# Shaping a minibinder against a LysR family protein

A lone tyrosine sits among the strands and loops of this binding site, in the company of a proline, a leucine and several arginines. The target is a bacterial helix-turn-helix regulatory protein of the LysR family, from Pseudomonadota.

Target sequence: MDTLATLHLLIDITDTGSFSAAARLRGKATSTVTLALQQLENEVGVRLVTRSTRRLALTHEGDLLLAGARRMLDAWEATLGEIAQDGVLQGPIRIAASNDFGRNSLLPLIDRFMLLHPGVKIGLVLSDSLENLLEQQLDIAVRSGPLQDSNLKARLLVRGRHLVCAAPSYWREHGKPRHPSELASHNCLVLTRHSAPLSAWPFVVDGKRTPVKVGGDRNASDGAVLRQWAIGGKGVMLKNEWDIRAELADGRLETALEDFVSSHIDLYAVYPKENPSRRAMAFIDYLSDNLRACNPGCSGSA

Starting minibinder, 81 residues: SSIDKAEKLVRRIEELEPDKEFRAHEDEEGVVIKELKGDEVDFFPSSELEEFFEEYPDLDDFDSEEVVRDFLRRFEEVVKR

A model of the two together, with the target as the first chain:
């Protein structure tokens, strides 16, 4: 049995917890699967699995090999997908996105893309931290904010802006501010990154850049949590327009200080400069087409 | 500050090259300048921009068309890498 086939069996054994179940997945006898694993253990010189009762468990070395096996098989499938010139998209796409956008906007787009391209496999990582994205050899990162790595390219997906907003009930109780300086008397829900609050909200007053330091009784590292608190009337947030389009349309959130917010936040698809995969570029094209179709005017149609 | 210099530089670029769209952006990792060409975006990263501002440290440096065009040449070189 070749090495790739044996790595597939290791994954199947691990995922099913059973040699016989793994054998059924591959249309092989259980003894063939057992022998392949023994041969792999002989080749690497260590035991990869243990049996203590009815259940299999990986050794430490088995865990290391499993992680490597997944990476090697992903690279193999990605290579075969690039070699195939038949126009059918196949293979893995590894995507990173912010927690809020990833859960609320990206998932439906992924589902529809996979209906169109059933040979594609999606790996999704949700993180608001740039360091995690750099470590994971991603095909695409969907993010706002600048690129620092000259080996990456960006495609603009959506132009956007920040919005100051809160629930109507919050505004009824506390009043809407007429000037950004009045935010000092409001409970502002603050995003944290790298354990530091992003409490300087950008405004323009009389044509000049005028950041305002805000604060409140809550902060979180996940923008979706801030959105839930704001919908619940707990305070004022600064949020990307695209993340709250539905709540604005149905009136769960209302904006304030519209004339003072000039900061644009654009959403990008970020990908490798050299040799981007056809699958990744097709997904980026798909995102671009479908996110533009749902720009600010979509929610206003009858 | 670096964001003030970047914003002035962008204003000067748009005066000299009105068909191009440039933006300055600041976050916790630094200041960058980007060029938007339809849906494609090129970046001048923070490290390169800080080196440029070490060479031209004053806001008044960007009143010079020669300095602004020097930046544009460097931008193009970084993008080509």
């Amino acid at each position: 049995m070749d090495t790739l086939a044996t790595l597939h069996l290791l994954i199947d054994i691990t995922d099913t917890g059973s040699f016989s179940a793994a054998a059924r997945l591959r249309g092989k006898a259980t003894s063939t699967v057992t022998l392949a694993l023994q041969q792999l253990e002989n080749e690497v010189g260590v035991r990869l699995v243990t049996r203590s009762t009815r259940r299999l468990a990986l050794t430490h070395e088995g865990d290391l090999l499993l992680a490597g096996a997944r990476r090697m098989l992903d690279a193999w499938e990605a290579t075969l997908g690039e070699i195939a010139q038949d126009g059918v998209l196949q293979g893995p796409i590894r995507i990173a996105a912010s927690n809020d956008f990833g859960r609320n906007s990206l998932l439906p787009l992924i589902d529809r893309f996979m209906l169109l391209h059933p040979g594609v496999k999606i790996g999704l990582v949700l993180s608001d931290s740039l360091e995690n994205l750099l470590e994971q050899q991603l095909d695409i990162a969907v993010r706002s904010g600048p690129l620092q790595d000259s080996n990456l390219k960006a495609r603009l997906l959506v132009r956007g802006r920040h919005l100051v907003c809160a629930a109507p009930s919050y505004w009824r109780e506390h009043g809407k501010p007429r000037h950004p300086s009045e935010l000092a008397s409001h409970n502002c829900l603050v995003l944290t990154r790298h354990s530091a609050p992003l409490s300087a909200w950008p405004f323009v007053v009389d044509g000049k850049r005028t950041p305002v330091k805000v604060g409140g009784d809550r902060n979180a590292s996940d923008g979706a949590v801030l959105r839930q608190w704001a919908i619940g009337g707990k305070g004022v947030m600064l949020k990307n327009e695209w993340d709250i389009r539905a709540e604005l349309a149905d009136g769960r959130l209302e904006t304030a200080l519209e004339d003072f917010v000039s900061s644009h936040i654009d959403l990008y698809a970020v990908y490798p400069k050299e040799n981007p995969s056809r699958r990744a570029m097709a997904f980026i094209d798909y995102l671009s087409d479908n996110l533009r179709a749902c720009n600010p005017g979509c929610s206003g149609s009858a | 500050s670096s964001i003030d210099k970047a914003e002035k530089l962008v204003r000067r670029i748009e005066e000299l090259e009105p068909d191009k769209e440039f933006r300055a952006h600041e976050d916790e990792e630094g200041v960058v300048i980007k060029e938007l060409k339809g849906d494609e975006v090129d970046f001048f990263p923070s490290s390169e921009l800080e080196e440029f501002f070490e060479e031209y440290p004053d806001l008044d440096d960007f009143d010079s068309e020669e300095v602004v065009r020097d930046f544009l040449r460097r931008f193009e070189e970084v993008v080509k890498r």

No affinity has been measured here; structures and outcomes alike are predictions. Each variant makes one or more swaps in the baseline, the best binder so far.

## The binder's strands and their flanks

The first variant has phenylalanine in place of Leu36, on strand 2, and valine in place of Phe43, on strand 3. Computed binding goes up. Leu36 only grazes the target, whereas the new ring rests against target Leu156 and Tyr268. Val43 keeps target Pro146 but gives up Leu147 and Tyr268. Better nonpolar packing at position 36 may outweigh that loss, though the swaps are not tested separately. Both enter the baseline.

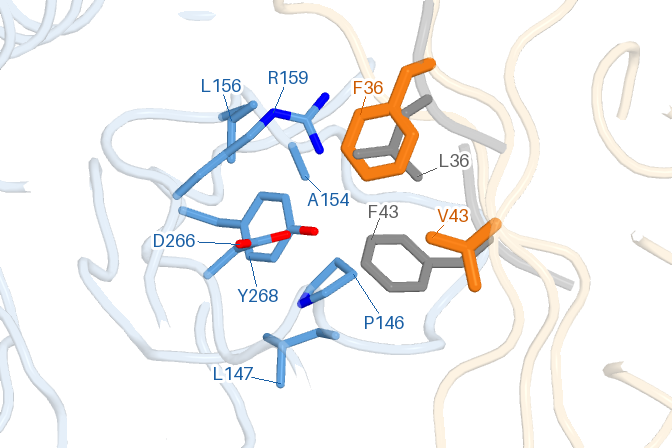
Valine in place of Phe43 and phenylalanine in place of Leu36, with old side chains gray, new ones orange, and target residues including Pro146, Leu156 and Tyr268 blue. Dashes in these pictures mark polar contacts in a single prediction; a bond that most other predictions lack is treated as absent in the text.

Next, the strands receive glutamate in place of Arg23, arginine in place of Lys34 and tyrosine in place of Glu40. This variant is inferior by the score. In the baseline, Arg23 and Glu40 form salt bridges to target Asp266 and Lys153, respectively, and Lys34 hydrogen-bonds to target Tyr268. Losing those charge pairs could matter, but the variant cannot be placed reliably on the target.

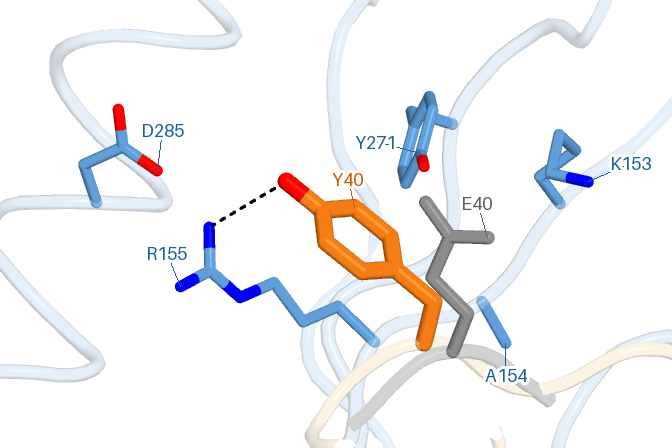
Tyrosine in place of Glu40, with target Lys153, Ala154 and Arg155.

Tryptophan in place of Glu21, leucine in place of Ser46 and tryptophan in place of Val79 are together predicted to be damaging. Glu21, on strand 1, pairs with target Arg159; Ser46, on helix 2, hydrogen-bonds to target Gln148; and the backbone of Val79, on helix 4, bonds to target Lys273. The swaps remove a charge and a hydroxyl while adding bulk, but the new structure is too uncertain to show which change matters.

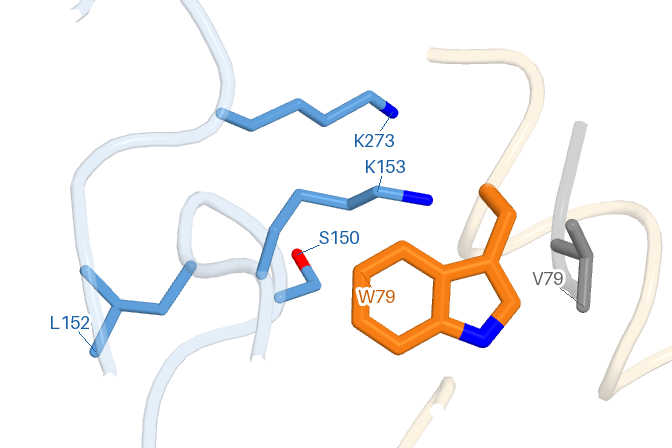
Tryptophan in place of Val79, with target Leu152, Lys153 and Lys273.

With alanine in place of Phe36, computed binding goes down sharply. No dependable bound structure emerges, but a methyl group probably cannot fill the space the ring occupies against target Leu156 and Tyr268. Phe36 stays.

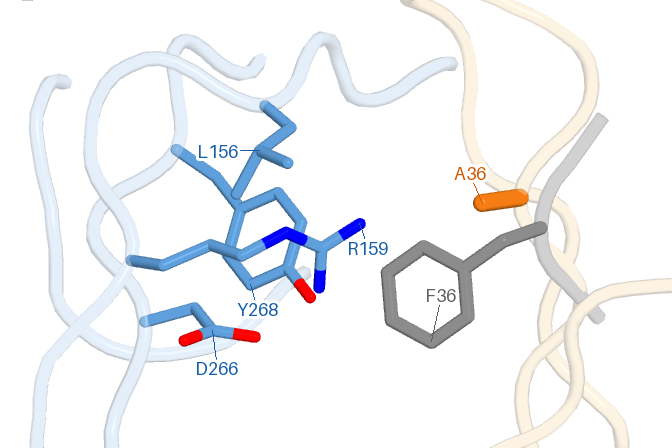
Alanine in place of Phe36, with target Leu156 and Tyr268.

## The polar rim and the nonpolar patch

Glutamine in place of Glu29 is predicted to be tolerated, with essentially no change. The loop glutamate brushes target Arg143 and Gln148, and the glutamine brushes only Gln148, so the charge appears dispensable. The swap is not kept.

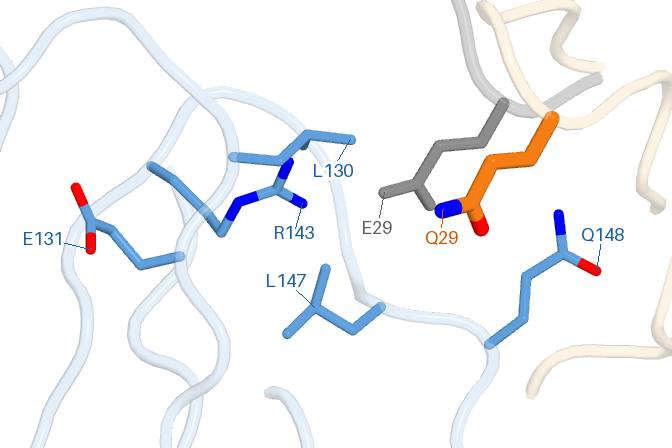
Glutamine in place of Glu29, with target Arg143 and Gln148.

A variant with asparagine in place of Asp4, lysine in place of Arg23 and methionine in place of Glu29 is expected to be a weaker binder. Position 4 loses a faint contact with target Arg209, and position 29 remains peripheral. Lys23 gives up arginine's packing against target His264 and its salt bridge to Asp266, yet stays near the target's positive Arg159. Uncompensated repulsion is one plausible cause.

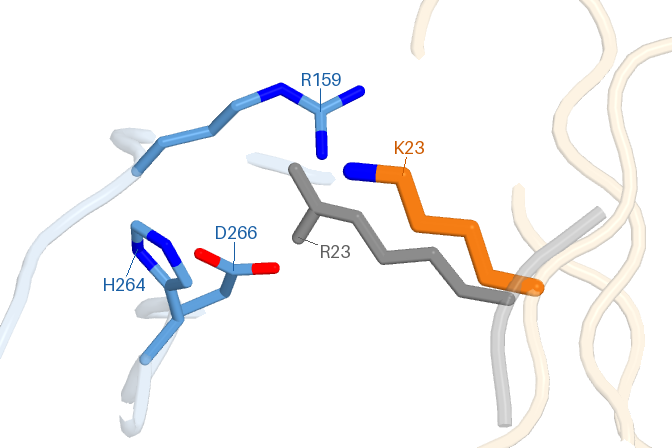
Lysine in place of Arg23, with target Arg159, His264 and Asp266.

Tyrosine in place of Phe36 lowers computed binding. The ring still lies against target Leu156, but hydrogen bonds to target Asp266 and Tyr268 replace its packing against Tyr268. Binder Lys34 and Val43 also lose contact with target Pro146. A partly buried hydroxyl must shed water, and the new bonds may not repay both that cost and the lost packing.

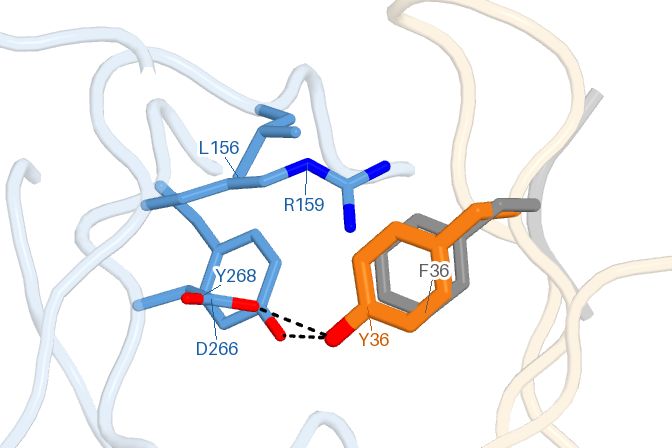
Tyrosine in place of Phe36, with target Leu156, Asp266 and Tyr268.

Isoleucine in place of Arg23 is predicted to be damaging. It removes the like charge beside target Arg159, but also the means of pairing with target Asp266. Although the new contacts cannot be resolved, the result suggests that arginine's interactions are worth more than its repulsion costs.

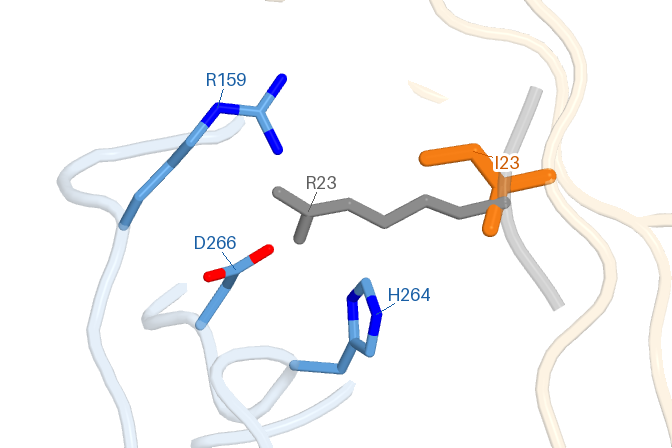
Isoleucine in place of Arg23, with target Arg159, His264 and Asp266.

## The first helix and the central strand

Combining asparagine in place of Ile3, leucine in place of Phe36 and threonine in place of Arg81 gives an inferior variant by the score. In the baseline, Ile3 leans on target Arg209, Phe36 covers target Leu156 and Tyr268, and the backbone of Arg81 bonds to target Lys273. Reduced nonpolar contact is a possible reason, but there is no trustworthy model of this complex.

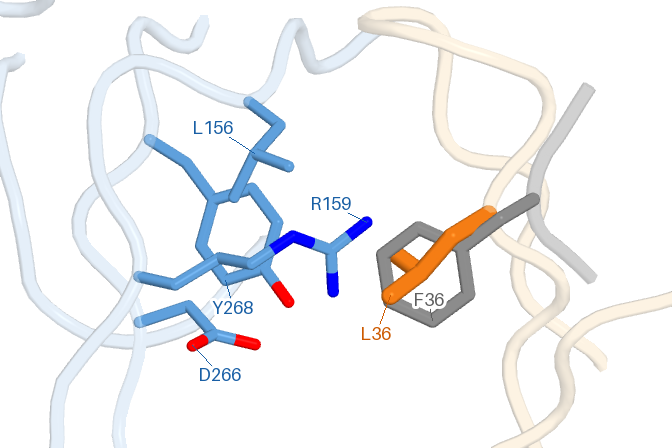
Leucine in place of Phe36, with target Leu156 and Tyr268.

Aspartate in place of Glu7, on helix 1, is predicted to be advantageous. Either acid forms a salt bridge with target Arg209. Elsewhere, binder Asp27 gains packing against target Pro146 as binder Lys34 loses it, and binder Val43 moves from target Pro146 to Leu147. The shorter side chain may seat the binder a little differently, though the contacts offer no clear explanation. Asp7 is carried forward.

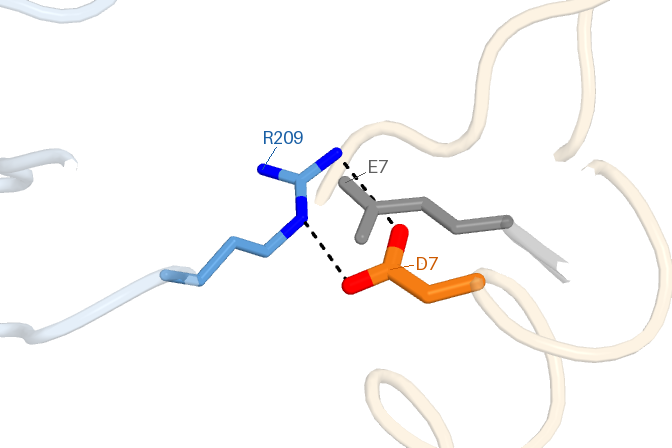
Aspartate in place of Glu7, with target Arg209.

With leucine in place of Lys34, isoleucine in place of Phe36 and alanine in place of Ser46, computed binding rises. Position 34 trades a hydrogen bond to target Tyr268 for packing against target Pro146, whose nonpolar ring suits leucine. Ile36 only skims the patch that phenylalanine covered, and Ala46 loses the side-chain bond to target Gln148 while keeping the backbone one. Binder Val41 gains contact with target Arg155, although binder Asp27, Val43 and Pro45 lose packing. No single swap can take the credit, and all three join the baseline.

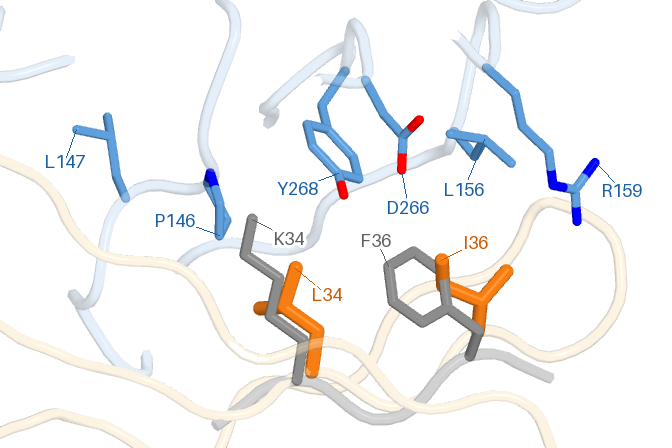
Isoleucine in place of Phe36 and leucine in place of Lys34, with target Pro146, Leu156 and Tyr268.

## The target's proline loop

Glutamate in place of Asp27, together with arginine in place of Leu34, is expected to give a far weaker binder. Glu27 turns a glancing contact with target Gln148 into a hydrogen bond, and Arg34 lies against target Tyr268 as well as Pro146, while binder Val41 loses target Arg155. These contacts hardly explain so large a drop, though putting a charge on a nonpolar surface may contribute. Neither swap is kept.

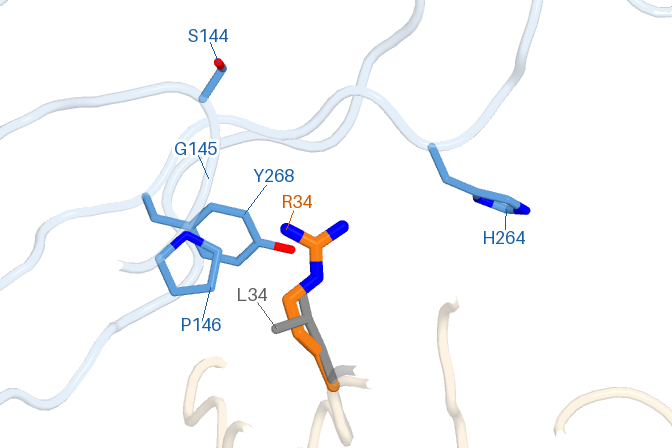
Arginine in place of Leu34, with target Pro146 and Tyr268.

The variant with threonine in place of Ala24 and alanine in place of Val32 is superior by the score. Both strand positions keep their contacts, with position 24 just reaching target Arg209 and position 32 resting on target Gln148. However, binder Asp27 now hydrogen-bonds to that glutamine, binder Glu29 settles against it, and binder Asp7 adds packing against target Arg209. The smaller Ala32 may let the neighboring loop approach more closely. Both swaps are retained.

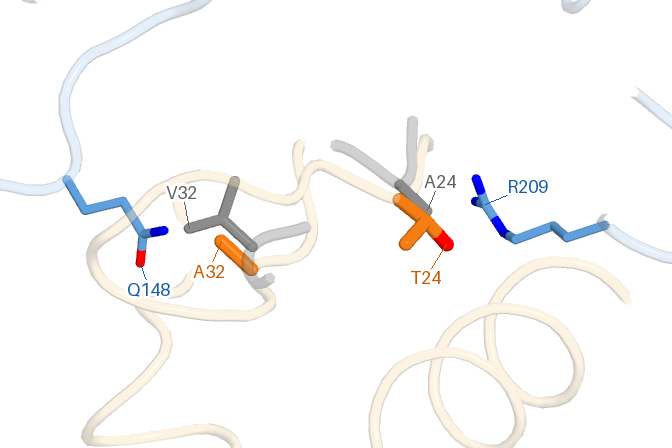
Alanine in place of Val32 and threonine in place of Ala24, with target Gln148 and Arg209.

## The arginines on the target's strands

Glutamine in place of Asp39 leaves computed binding about level. This loop position loses its salt bridge to target Arg155 but keeps its packing there and its backbone hydrogen bond to target Leu156. A new bond to target Ser288, plus a salt bridge between binder Glu40 and target Lys153, may compensate. The baseline keeps Asp39.

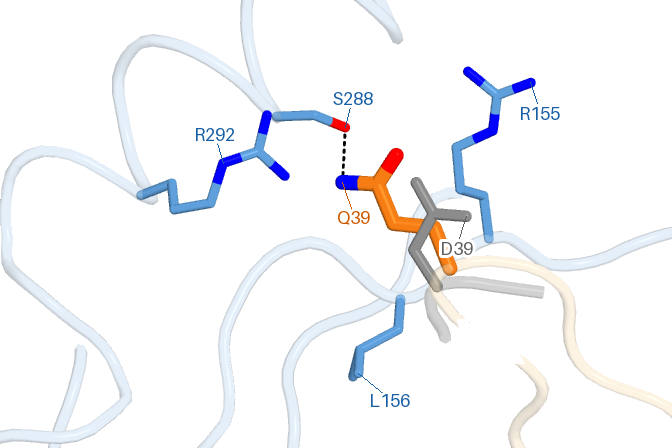
Glutamine in place of Asp39, with target Arg155, Leu156 and Ser288.

Tryptophan in place of Asp7, glutamine in place of Glu29 and aspartate in place of Ser64 are jointly predicted to be advantageous. Trp7 spreads across target Val204, Lys208 and Arg209, whose hydrocarbon portions suit a broad ring, and binder Asp4 takes over the salt bridge to Arg209. Position 29 stays against target Gln148, position 64 makes no lasting contact before or after, and binder Arg81 loses its bond to target Lys273. The added packing is a plausible explanation, but the tryptophan is never tested alone. All three swaps are kept.

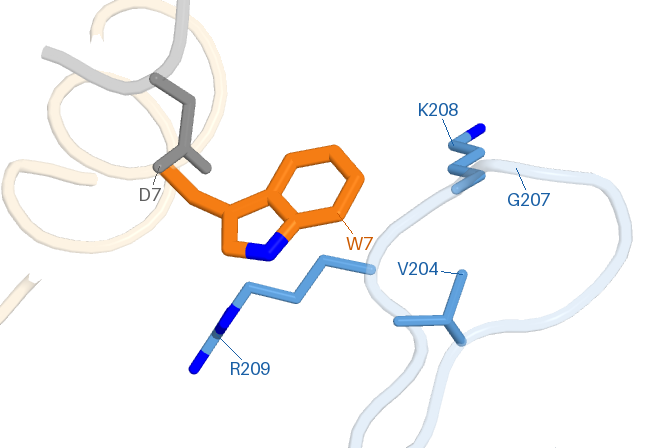
Tryptophan in place of Asp7, with target Val204, Lys208 and Arg209.

## The whole interface

This last variant is the best overall, and its computed binding is far better than that of the starting design.

Final sequence: SSIDKAWKLVRRIEELEPDKEFRTHEDEQGVAILEIKGDEVDVFPASELEEFFEEYPDLDDFDDEEVVRDFLRRFEEVVKR

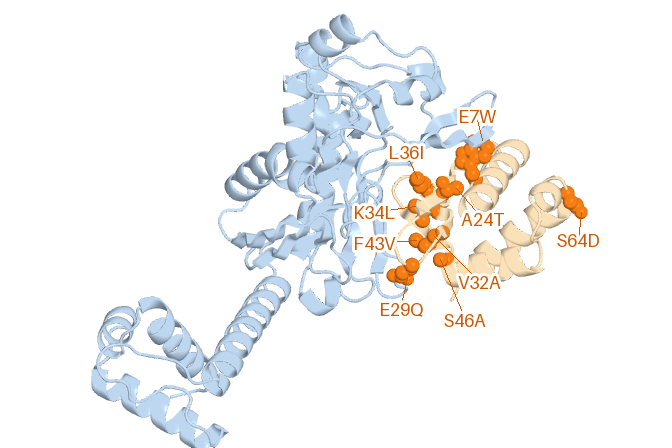
The final complex, with the target pale blue, the binder pale orange and side chains that differ from the start as orange spheres.

The predictions favor a nonpolar center, with binder Leu34 and Val43 against target Pro146, and binder Val41 against target Leu156 and Tyr268. Position 36 appears to need a sizeable nonpolar side chain, such as phenylalanine or isoleucine. Backbone hydrogen bonds from binder positions 39 and 41 to target Leu156 and Ala154 align this center.

Around it, the favored design pairs binder Arg23 with target Asp266 and binder Glu21 with target Arg159. It also places a small residue at position 32 beside target Gln148, and meets target Arg209 with tryptophan at position 7 and an acid at position 4. Several of these preferences rest on combined swaps.

The predictions argue against alanine or tyrosine at position 36, against replacing Arg23 and, less certainly, against arginine at position 34. They also suggest that extra hydrogen bonds are a poor bargain when they cost nonpolar packing.